# Mutating a nanobody against a bacterial HNH nuclease

The target is an HNH nuclease domain-containing protein from Bacillaceae, possibly just one domain of it.

Target sequence: MKATIRIGQQKFRKALMEQWNGKCALCGINSPELLRASHSKPWKDSTSMERLNSYNGVLLCCNHDALYDKGFITFDGQGRLHISPLIVETDYLIFGLTPKAKIEIRPENKLYFKWHKRNIFKTK

Starting nanobody, numbered sequentially along the chain: QVQLQESGGGLVQAGGSLRLSCAASGYSISSYNVGWYRQAPGKEREFVAAILRSGIIGYADSVKGRFTISRDNAKNTVYLQMNSLKPEDTAVYYCAATRSFISTELYWGQGTQVTVSS

Co-folded model of the target and the binder:
């Protein structure tokens, strides 16, 4: 990975840590080592400008980041959590998932959250 | 490991209210994600409500606006206030808890029966 890319990702992470008050958006874990700066529109699908845009992401703990990246959870344009039907309900508590959870988002997030929901989220 | 005991179930007429309690022992309930599940005869156990360690709360669509989950750390207890009960709410209600950041273990209570007559 080139040094320029690593510097950009560090700036992205710093901006998300600030925007999300250093906490996982879904479960509130605040240990920095357990937090990931998760892109909503994935890095590989993003332009160089989109990759650095802090509204193209959400701060999530390791567990929720893995679920988000793999499309088992998503957020709609109002910040409401959607959980894939591939996750059985008895696992919700284990994964720290609360149906109908709403995270506080900025208007600039809407476009990227909708992209993730349309293109990454697993409906089946 | 944490032990959970549900109470507060019973028979109630449609439109009535019940408050379920989930008393925890062995550990502080504030360290756990805690939820209520229910299971009607012949059906799968379904999610009802949860309160996460952080205080974040969520409800199933079928109970939102009628049920309220809360936590009293001093009493080491999680409550489910059930208002406007319907016959469809008839089930055994189970409390469940997990710390689950590192472990996938889910601790269950033994359940309390709720029966709503029409």
């Amino acid at each position: 990975m080139k040094a320029t890319i690593r510097i950009g990702q560090q700036k992205f992470r710093k901006a998300l840590m600030e925007q999300w008050n250093g906490k996982c958006a879904l479960c509130g874990i605040n240990s920095p080592e357990l937090l990931r700066a998760s892109h909503s529109k994935p890095w590989k699908d993003s332009t160089s400008m989109e990759r650095l845009n802090s509204y193209n992401g959400v701060l999530l703990c390791c567990n929720h980041d893995a679920l988000y990246d793999k499309g088992f959870i998503t957020f709609d344009g109002q910040g409401r959590l959607h959980i894939s039907p591939l996750i059985v309900e008895t696992d919700y508590l284990i994964f720290g998932l609360t149906p109908k959870a709403k995270i506080e988002i900025r208007p600039e997030n809407k476009l990227y959250f909708k992209w993730h929901k349309r293109n990454i989220f697993k409906t089946k | 490991q944490v032990q959970l005991q549900e109470s507060g179930g019973g028979l109630v007429q449609a439109g009535g209210s019940l408050r379920l309690s989930c008393a925890a022992s062995g550990y502080s309930i504030s360290s756990y994600n805690v939820g209520w599940y229910r299971q009607a005869p012949g059906k799968e156990r379904e999610f009802v409500a949860a309160i996460l360690r952080s205080g974040i709360i969520g409800y199933a669509d079928s109970v939102k606006g009628r049920f309220t989950i809360s936590r009293d750390n001093a009493k080491n207890t999680v409550y489910l206030q059930m208002n406007s009960l319907k016959p469809e709410d008839t089930a055994v209600y189970y409390c469940a808890a997990t710390r689950s950041f590192i472990s996938t273990e889910l601790y269950w209570g033994q359940g309390t029966q709720v029966t709503v007559s029409s």

Every structure and outcome here comes from computation, and no affinity has been measured.

Trial 1. Which direction does predicted binding move when the starting nanobody, our reference, takes the mutations N33S, L52P, Y59D and F101V? Result: Sharply downward. In the reference, binder N33 rests on target L93, binder L52 lies against target C27, G96 and T98, and the backbone of binder F101 hydrogen bonds to target N63. Binder Y59 only grazes the target. The mutant cannot be placed with confidence, so there are no new contacts to compare. Proline may distort CDR2, but any of the four could be responsible.

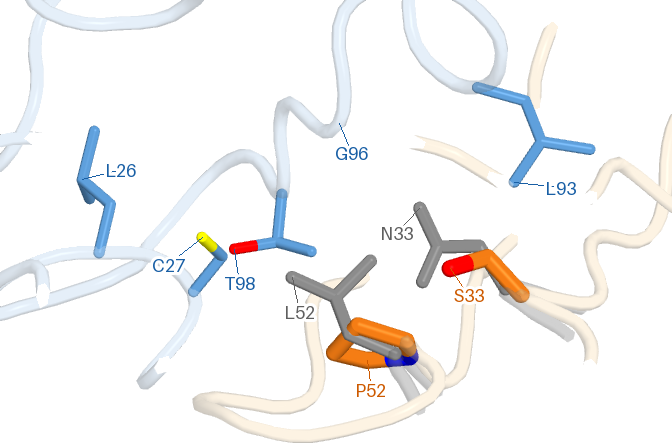
L52P and N33S near target C27, L93, G96 and T98, with old side chains in gray, new ones in orange and target residues in blue. Throughout, dashed lines are the polar contacts of just the one model drawn; the text follows the consensus of the predictions, so the two can differ.

Trial 2. Is predicted complex formation favoured or disfavoured by N33T and R99Y? Result: Strongly favoured, and this pair joins the reference. Binder T33 touches target L93 less than the asparagine did, and binder position 99 has no steady contact as either arginine or tyrosine. The contacts shift elsewhere: binder framework residues Y37 and F47 now press on target L93, and F47 also reaches target T98. In CDR2, L52 and I56 trade packing on target C27 for target L26. The interface appears to reseat, though the contacts do not reveal which mutation causes this.

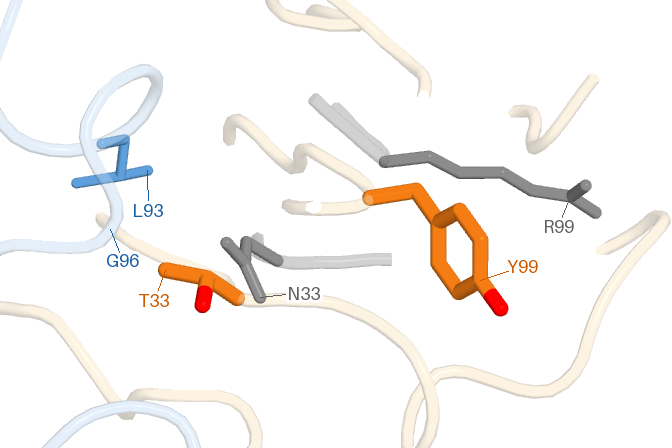
N33T and R99Y, drawn with target L93 and G96.

Trial 3. True or false: compared with the reference, G35E, L52Y, R53G and S54T change predicted binding very little. Result: False; it deteriorates badly, and the model finds no reliable pose. In the reference, binder L52 nestles among target L26, G96, L97 and T98, while binder S54 hydrogen bonds to the backbone of target L26 and C27. Binder G35 and R53 make only glancing contact. Tyrosine and threonine could crowd the CDR2 sites, and E35 could put a charge beside the nonpolar target L93.

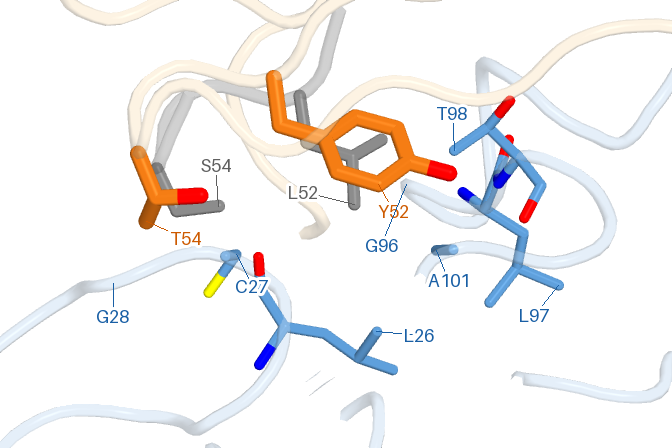
L52Y and S54T laid onto the reference pose, beside target L26, C27, G96, L97 and T98.

Trial 4. Which way does predicted binding move with R53Q, S54I, G58P and L106N? Result: Far downward. No dependable complex emerges, but the chemistry suggests several causes. Isoleucine lacks the hydroxyl of binder S54. Binder G58 hydrogen bonds through its backbone to target T98, and proline both stiffens a backbone and removes its NH. Binder L106 covers target L93 and I94, a greasy surface that offers little to asparagine.

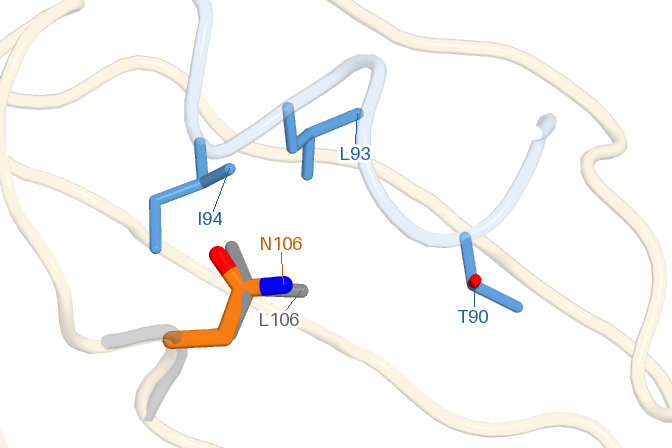
L106N laid onto the reference pose, with target T90, L93 and I94.

Trial 5. Do S54H, I57Y, A96V and L106F favour or disfavour the modelled complex? Result: They heavily disfavour it, leaving its arrangement uncertain. All four enlarge a side chain. Binder S54 sits right against the backbone of target L26 and C27, and binder L106 already reaches target L93 and I94, so neither may have space for a ring. Binder I57 and A96 only skim the target. Crowding is plausible, though it cannot be traced to one position.

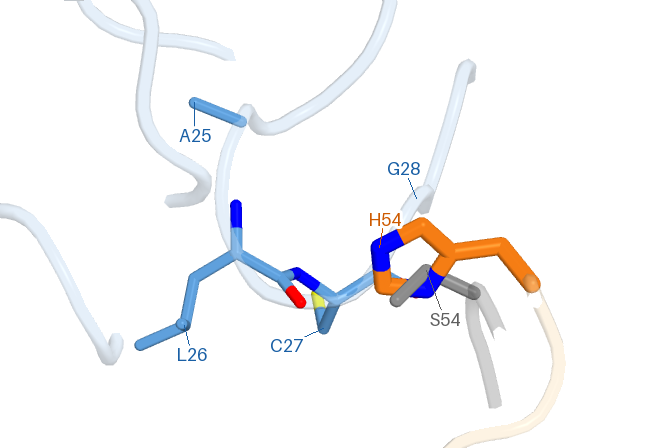
S54H beside target A25, L26, C27 and G28.

Trial 6. True or false: Y59K makes very little difference to predicted binding. Result: True, and the reference keeps its tyrosine. Binder position 59 brushes target T98 and P99 both before and after the mutation. Exchanging an aromatic ring for a flexible, charged chain is a big chemical step, so this side chain probably contributes little to the interface.

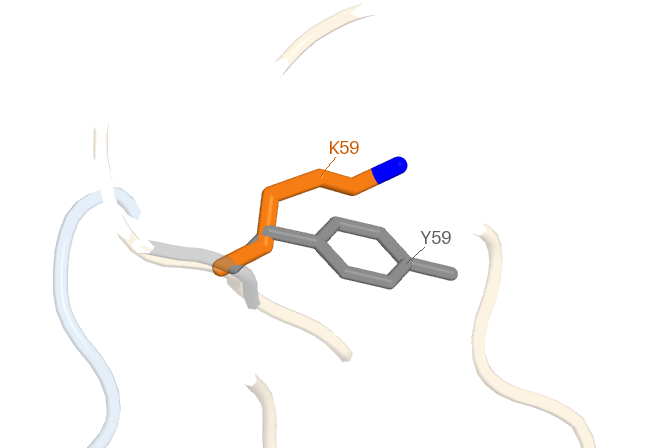
Y59K, with no target residue close enough to be drawn.

Trial 7. In which direction do L52F and S54L move predicted binding? Result: Steeply downward, with no trustworthy pose. Phenylalanine keeps binder position 52 hydrophobic, but its flat ring may not fit the space leucine fills between target L26 and L97. Leucine at binder position 54 adds bulk and cannot hydrogen bond through its side chain to the backbone of target L26. Either change could unseat CDR2.

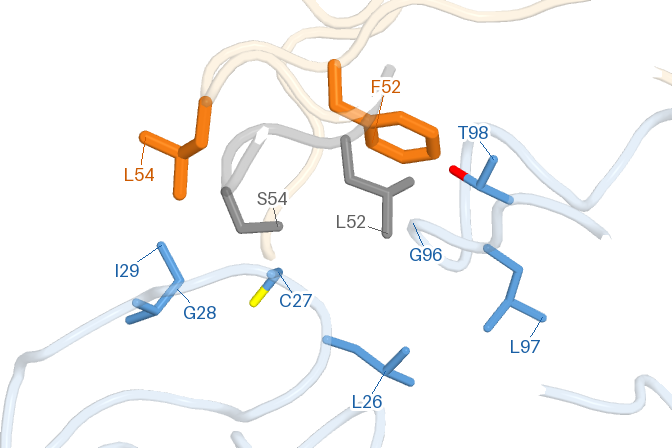
L52F and S54L near target L26, C27, G96, L97 and T98.

Trial 8. Is complex formation predicted to be favoured or disfavoured by F101K? Result: Disfavoured, so F101 stays. The binder's phenylalanine lies against target I29 and L34, whereas lysine keeps only I29. Binder Y37 picks up packing on target E89, which does not make up the difference. Because this mutation comes alone, the cost belongs to position 101: a broad nonpolar ring probably covers these two aliphatic residues better than a thin chain with a charged tip.

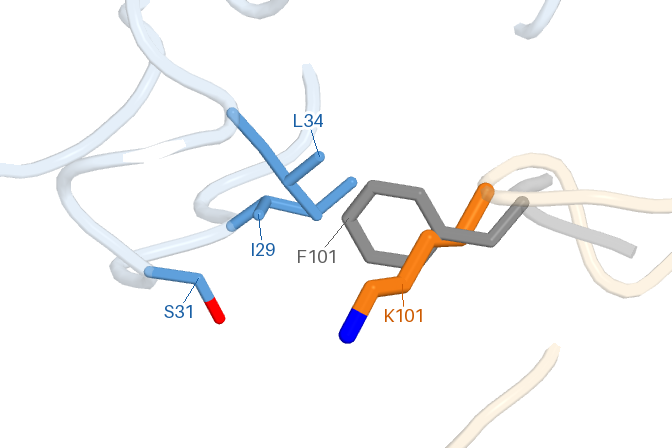
F101K with target I29, S31 and L34.

Trial 9. True or false: A50V and L106P leave predicted binding almost where it is. Result: False; it falls a long way, and the mutant has no convincing placement. Binder A50 lies just within reach of target L93 and T98, where a branched valine may be too much. Proline at binder position 106 would shorten the side chain covering target L93 and I94 and could also bend the base of CDR3.

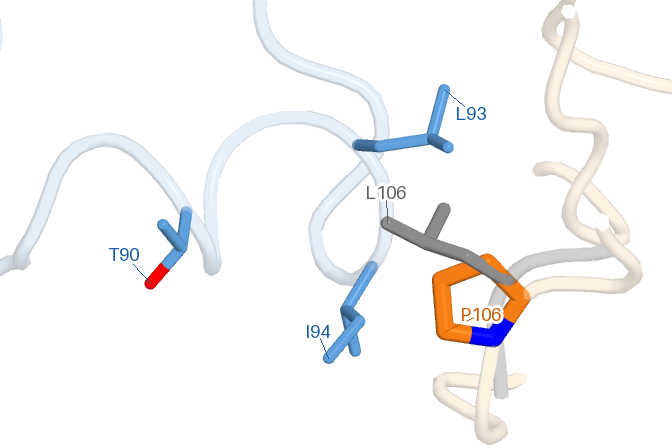
L106P next to target T90, L93 and I94.

Trial 10. Which direction does predicted binding take with I56S, A96R, T98L and L106I? Result: Strongly downward. In the reference, binder I56 leans on target L26 and A101, and binder A96, T98 and L106 gather around target L93. Serine gives up nonpolar surface at the first site, while the other three mutations add bulk, charge or different branching at the second. With no credible pose for the mutant, these remain possible explanations only.

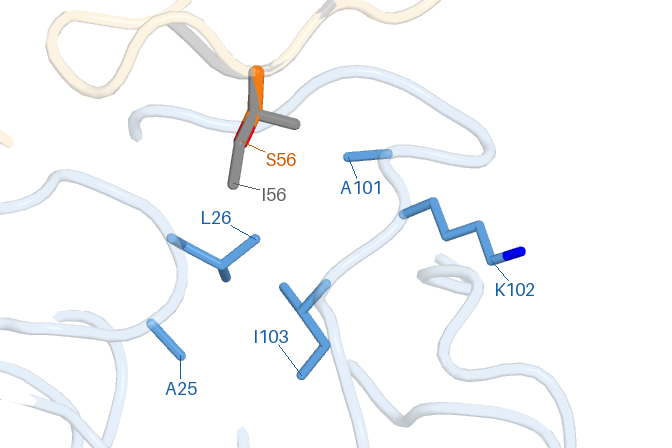
I56S laid onto the reference pose, near target L26, A101 and I103.

Trial 11. Is the modelled complex favoured or disfavoured by A50L and F101L? Result: Strongly disfavoured, even though both new side chains touch more of the target. Binder L50 presses on target L93, L97 and T98, and binder L101 adds target C61 and N63 to I29 and L34. Their neighbours shift, however. Binder Y37 gains a hydrogen bond to the backbone of target L93, but binder F47 loses target L93 and T98, and binder L52 loses target L97. L50 may be wedging them away, although the two mutations are not tested separately.

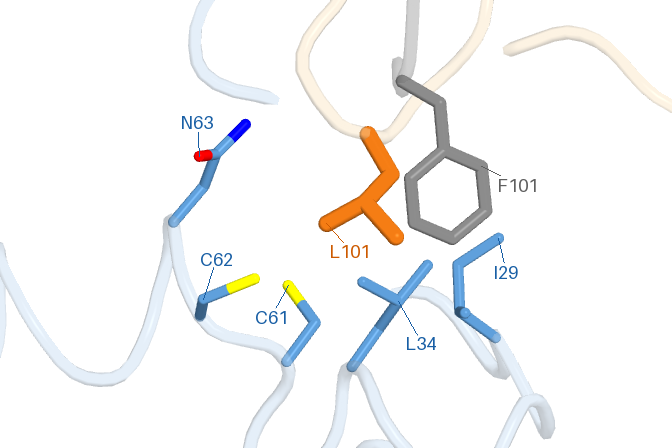
F101L among target I29, L34, C61, C62 and N63.

Trial 12. True or false: R53L and I56V hardly alter predicted binding. Result: False; it deteriorates greatly. Binder R53 skims target C27, G28 and I29, while leucine skims only C27. Valine at binder position 56, one carbon shorter than isoleucine, holds on to target A101 but loses target L26. Both changes thin out the contact with the same target loop, which may matter, though such modest losses do not fully explain so large a drop.

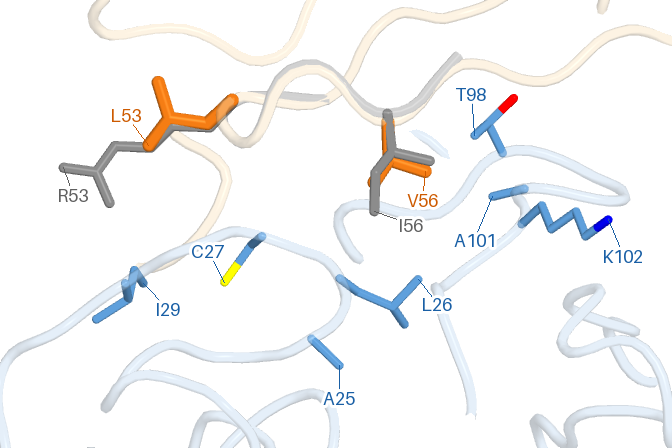
I56V and R53L near target L26, C27, I29 and A101.

Trial 13. Which way does predicted binding go with I57T, Y59H, T98V and T104S? Result: Upward, and all four enter the reference. Valine replaces the hydroxyl of binder T98 with a methyl group and touches target I94 as well as L93, a sensible match for two nonpolar residues. Binder positions 57, 59 and 104 keep their faint contacts. The unmutated binder R53 also gains a hydrogen bond to the backbone of target G28. Both changes in contact could help, but no single mutation can be credited.

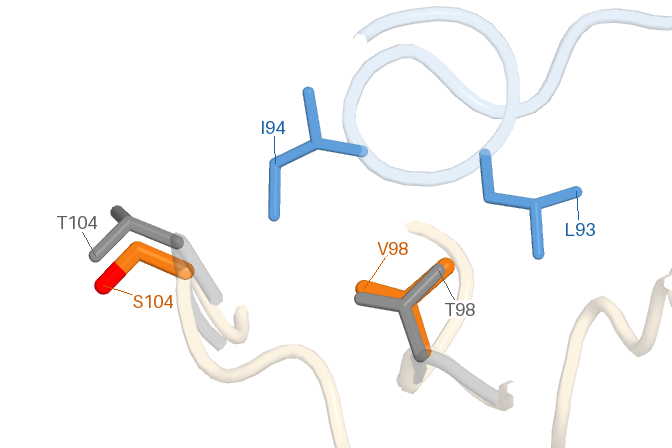
T98V and T104S beside target L93 and I94.

Trial 14. Do R53L, S54E, I56E and T57S favour or disfavour predicted complex formation? Result: They disfavour it severely, and no pose is reliable. Leucine cannot reproduce the side-chain hydrogen bonding of binder R53, which meets the backbone of target G28. Glutamate at binder position 54 brings a long, charged chain to the backbone of target L26 and C27, and at 56 it replaces a nonpolar partner for target L26 and A101. T57S alters only a marginal contact.

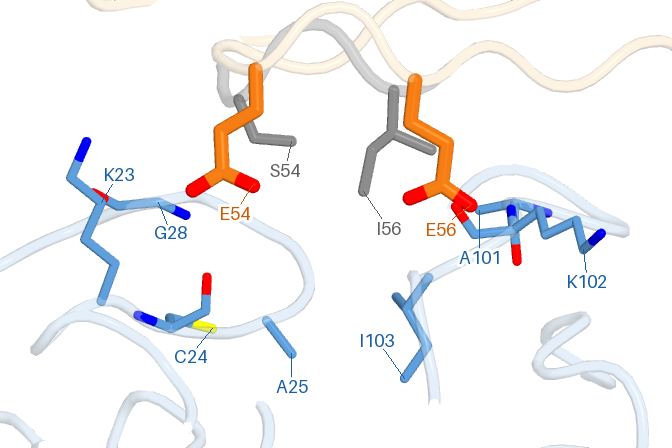
I56E and S54E laid onto the reference pose, with target A25, G28, A101 and K102.

Trial 15. True or false: S54R, G58S, S100G and F101M have little effect on predicted binding. Result: False; it drops steeply, and the complex cannot be modelled with confidence. In this reference, binder F101 spreads across target I29, L34, C61, C62 and N63, coverage that a slender methionine may not match. Arginine is far larger than binder S54, and serine could disturb the backbone hydrogen bond from binder G58 to target T98. Binder S100 has only a passing contact with target C27.

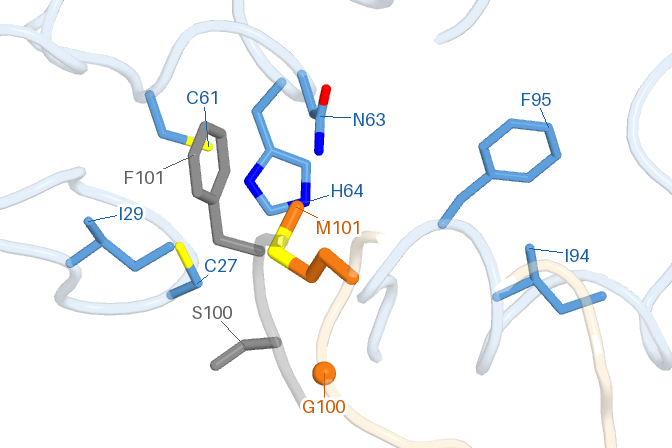
F101M and S100G near target C27, I29, C61, N63 and I94.

Trial 16. Which direction does predicted binding move with V98A? Result: Upward, and A98 is carried into the reference. Despite being smaller, the binder's alanine still packs against target L93 and I94, and binder T33 gains contact with target G96. A methyl group seems to be enough here, and trimming the branches may let the neighbouring CDR1 settle closer. The earlier drop with leucine at this position fits that reading, though it came with other mutations.

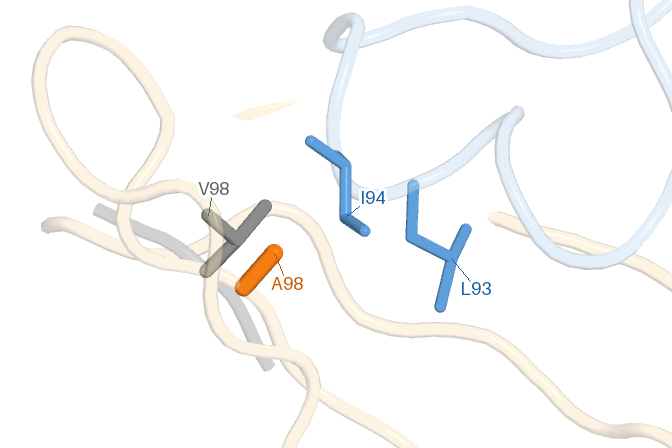
V98A against target L93 and I94.

Trial 17. Is predicted complex formation favoured or disfavoured by R53Y and L106Q? Result: Disfavoured, and the reference is unchanged. Binder R53 hydrogen bonds to the backbone of target C27 and G28 and rests on target I29, whereas tyrosine only grazes all three. Binder Q106 finds a hydrogen bond to the backbone of target T90 and keeps target I94, but gives up target L93. The new polar contact apparently does not repay the combined losses.

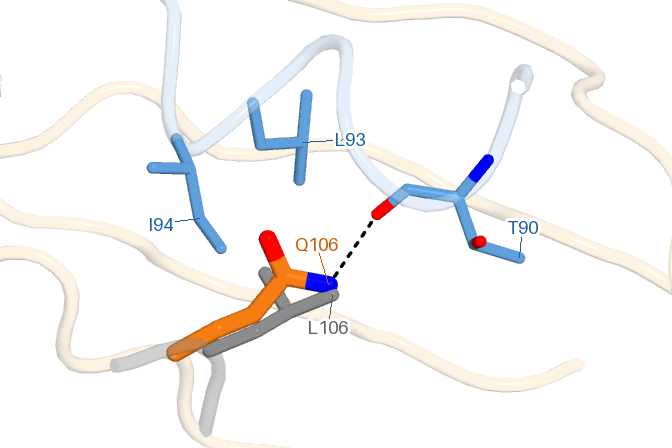
L106Q with target T90, L93 and I94.

The best design overall is the one from trial 16, carrying N33T, I57T, Y59H, T98A, R99Y and T104S. Its modelled interface is confident, and it is predicted to bind far better than the starting nanobody.

Final sequence: QVQLQESGGGLVQAGGSLRLSCAASGYSISSYTVGWYRQAPGKEREFVAAILRSGITGHADSVKGRFTISRDNAKNTVYLQMNSLKPEDTAVYYCAAAYSFISSELYWGQGTQVTVSS

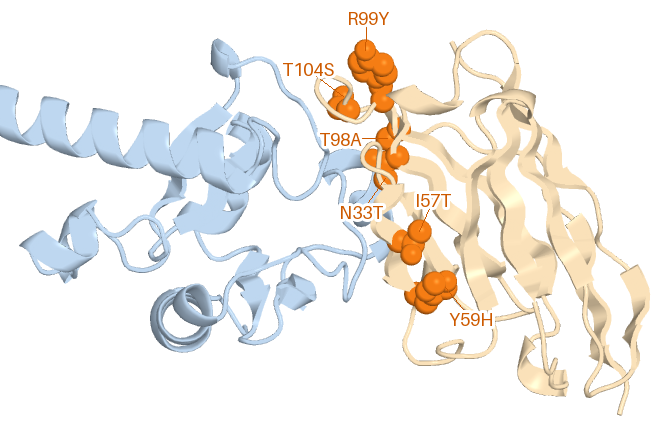
The whole final complex, with the target in pale blue, the binder in pale orange and the side chains that differ from the start as orange spheres.

What does this target want from a binder? The predictions favour close nonpolar cover over target L93 and I94, supplied by a small alanine at binder position 98 and leucine at 106, with T33 alongside. The framework takes part too. Binder Y37 and F47 pack on and hydrogen bond to target E89, and binder D61 forms a salt bridge with target K100, although none of these is tested by mutation.

Along the target loop from L26 to I29, the predictions favour aliphatic side chains at binder L52 and I56, with hydrogen bonds to the target backbone from a long R53 and a small S54. Binder G58 adds a backbone hydrogen bond to target T98. At binder position 101, phenylalanine is the preferred cover for target I29 and L34, while position 59 appears tolerant.

The changes to avoid are charge at binder position 101 and, more tentatively, extra bulk at 50, 52 and 54, shorter or polar residues at 56, prolines at the interface, and replacement of R53 or L106. Only the first is isolated by a single mutation; the rest are inferred from mutations made in groups.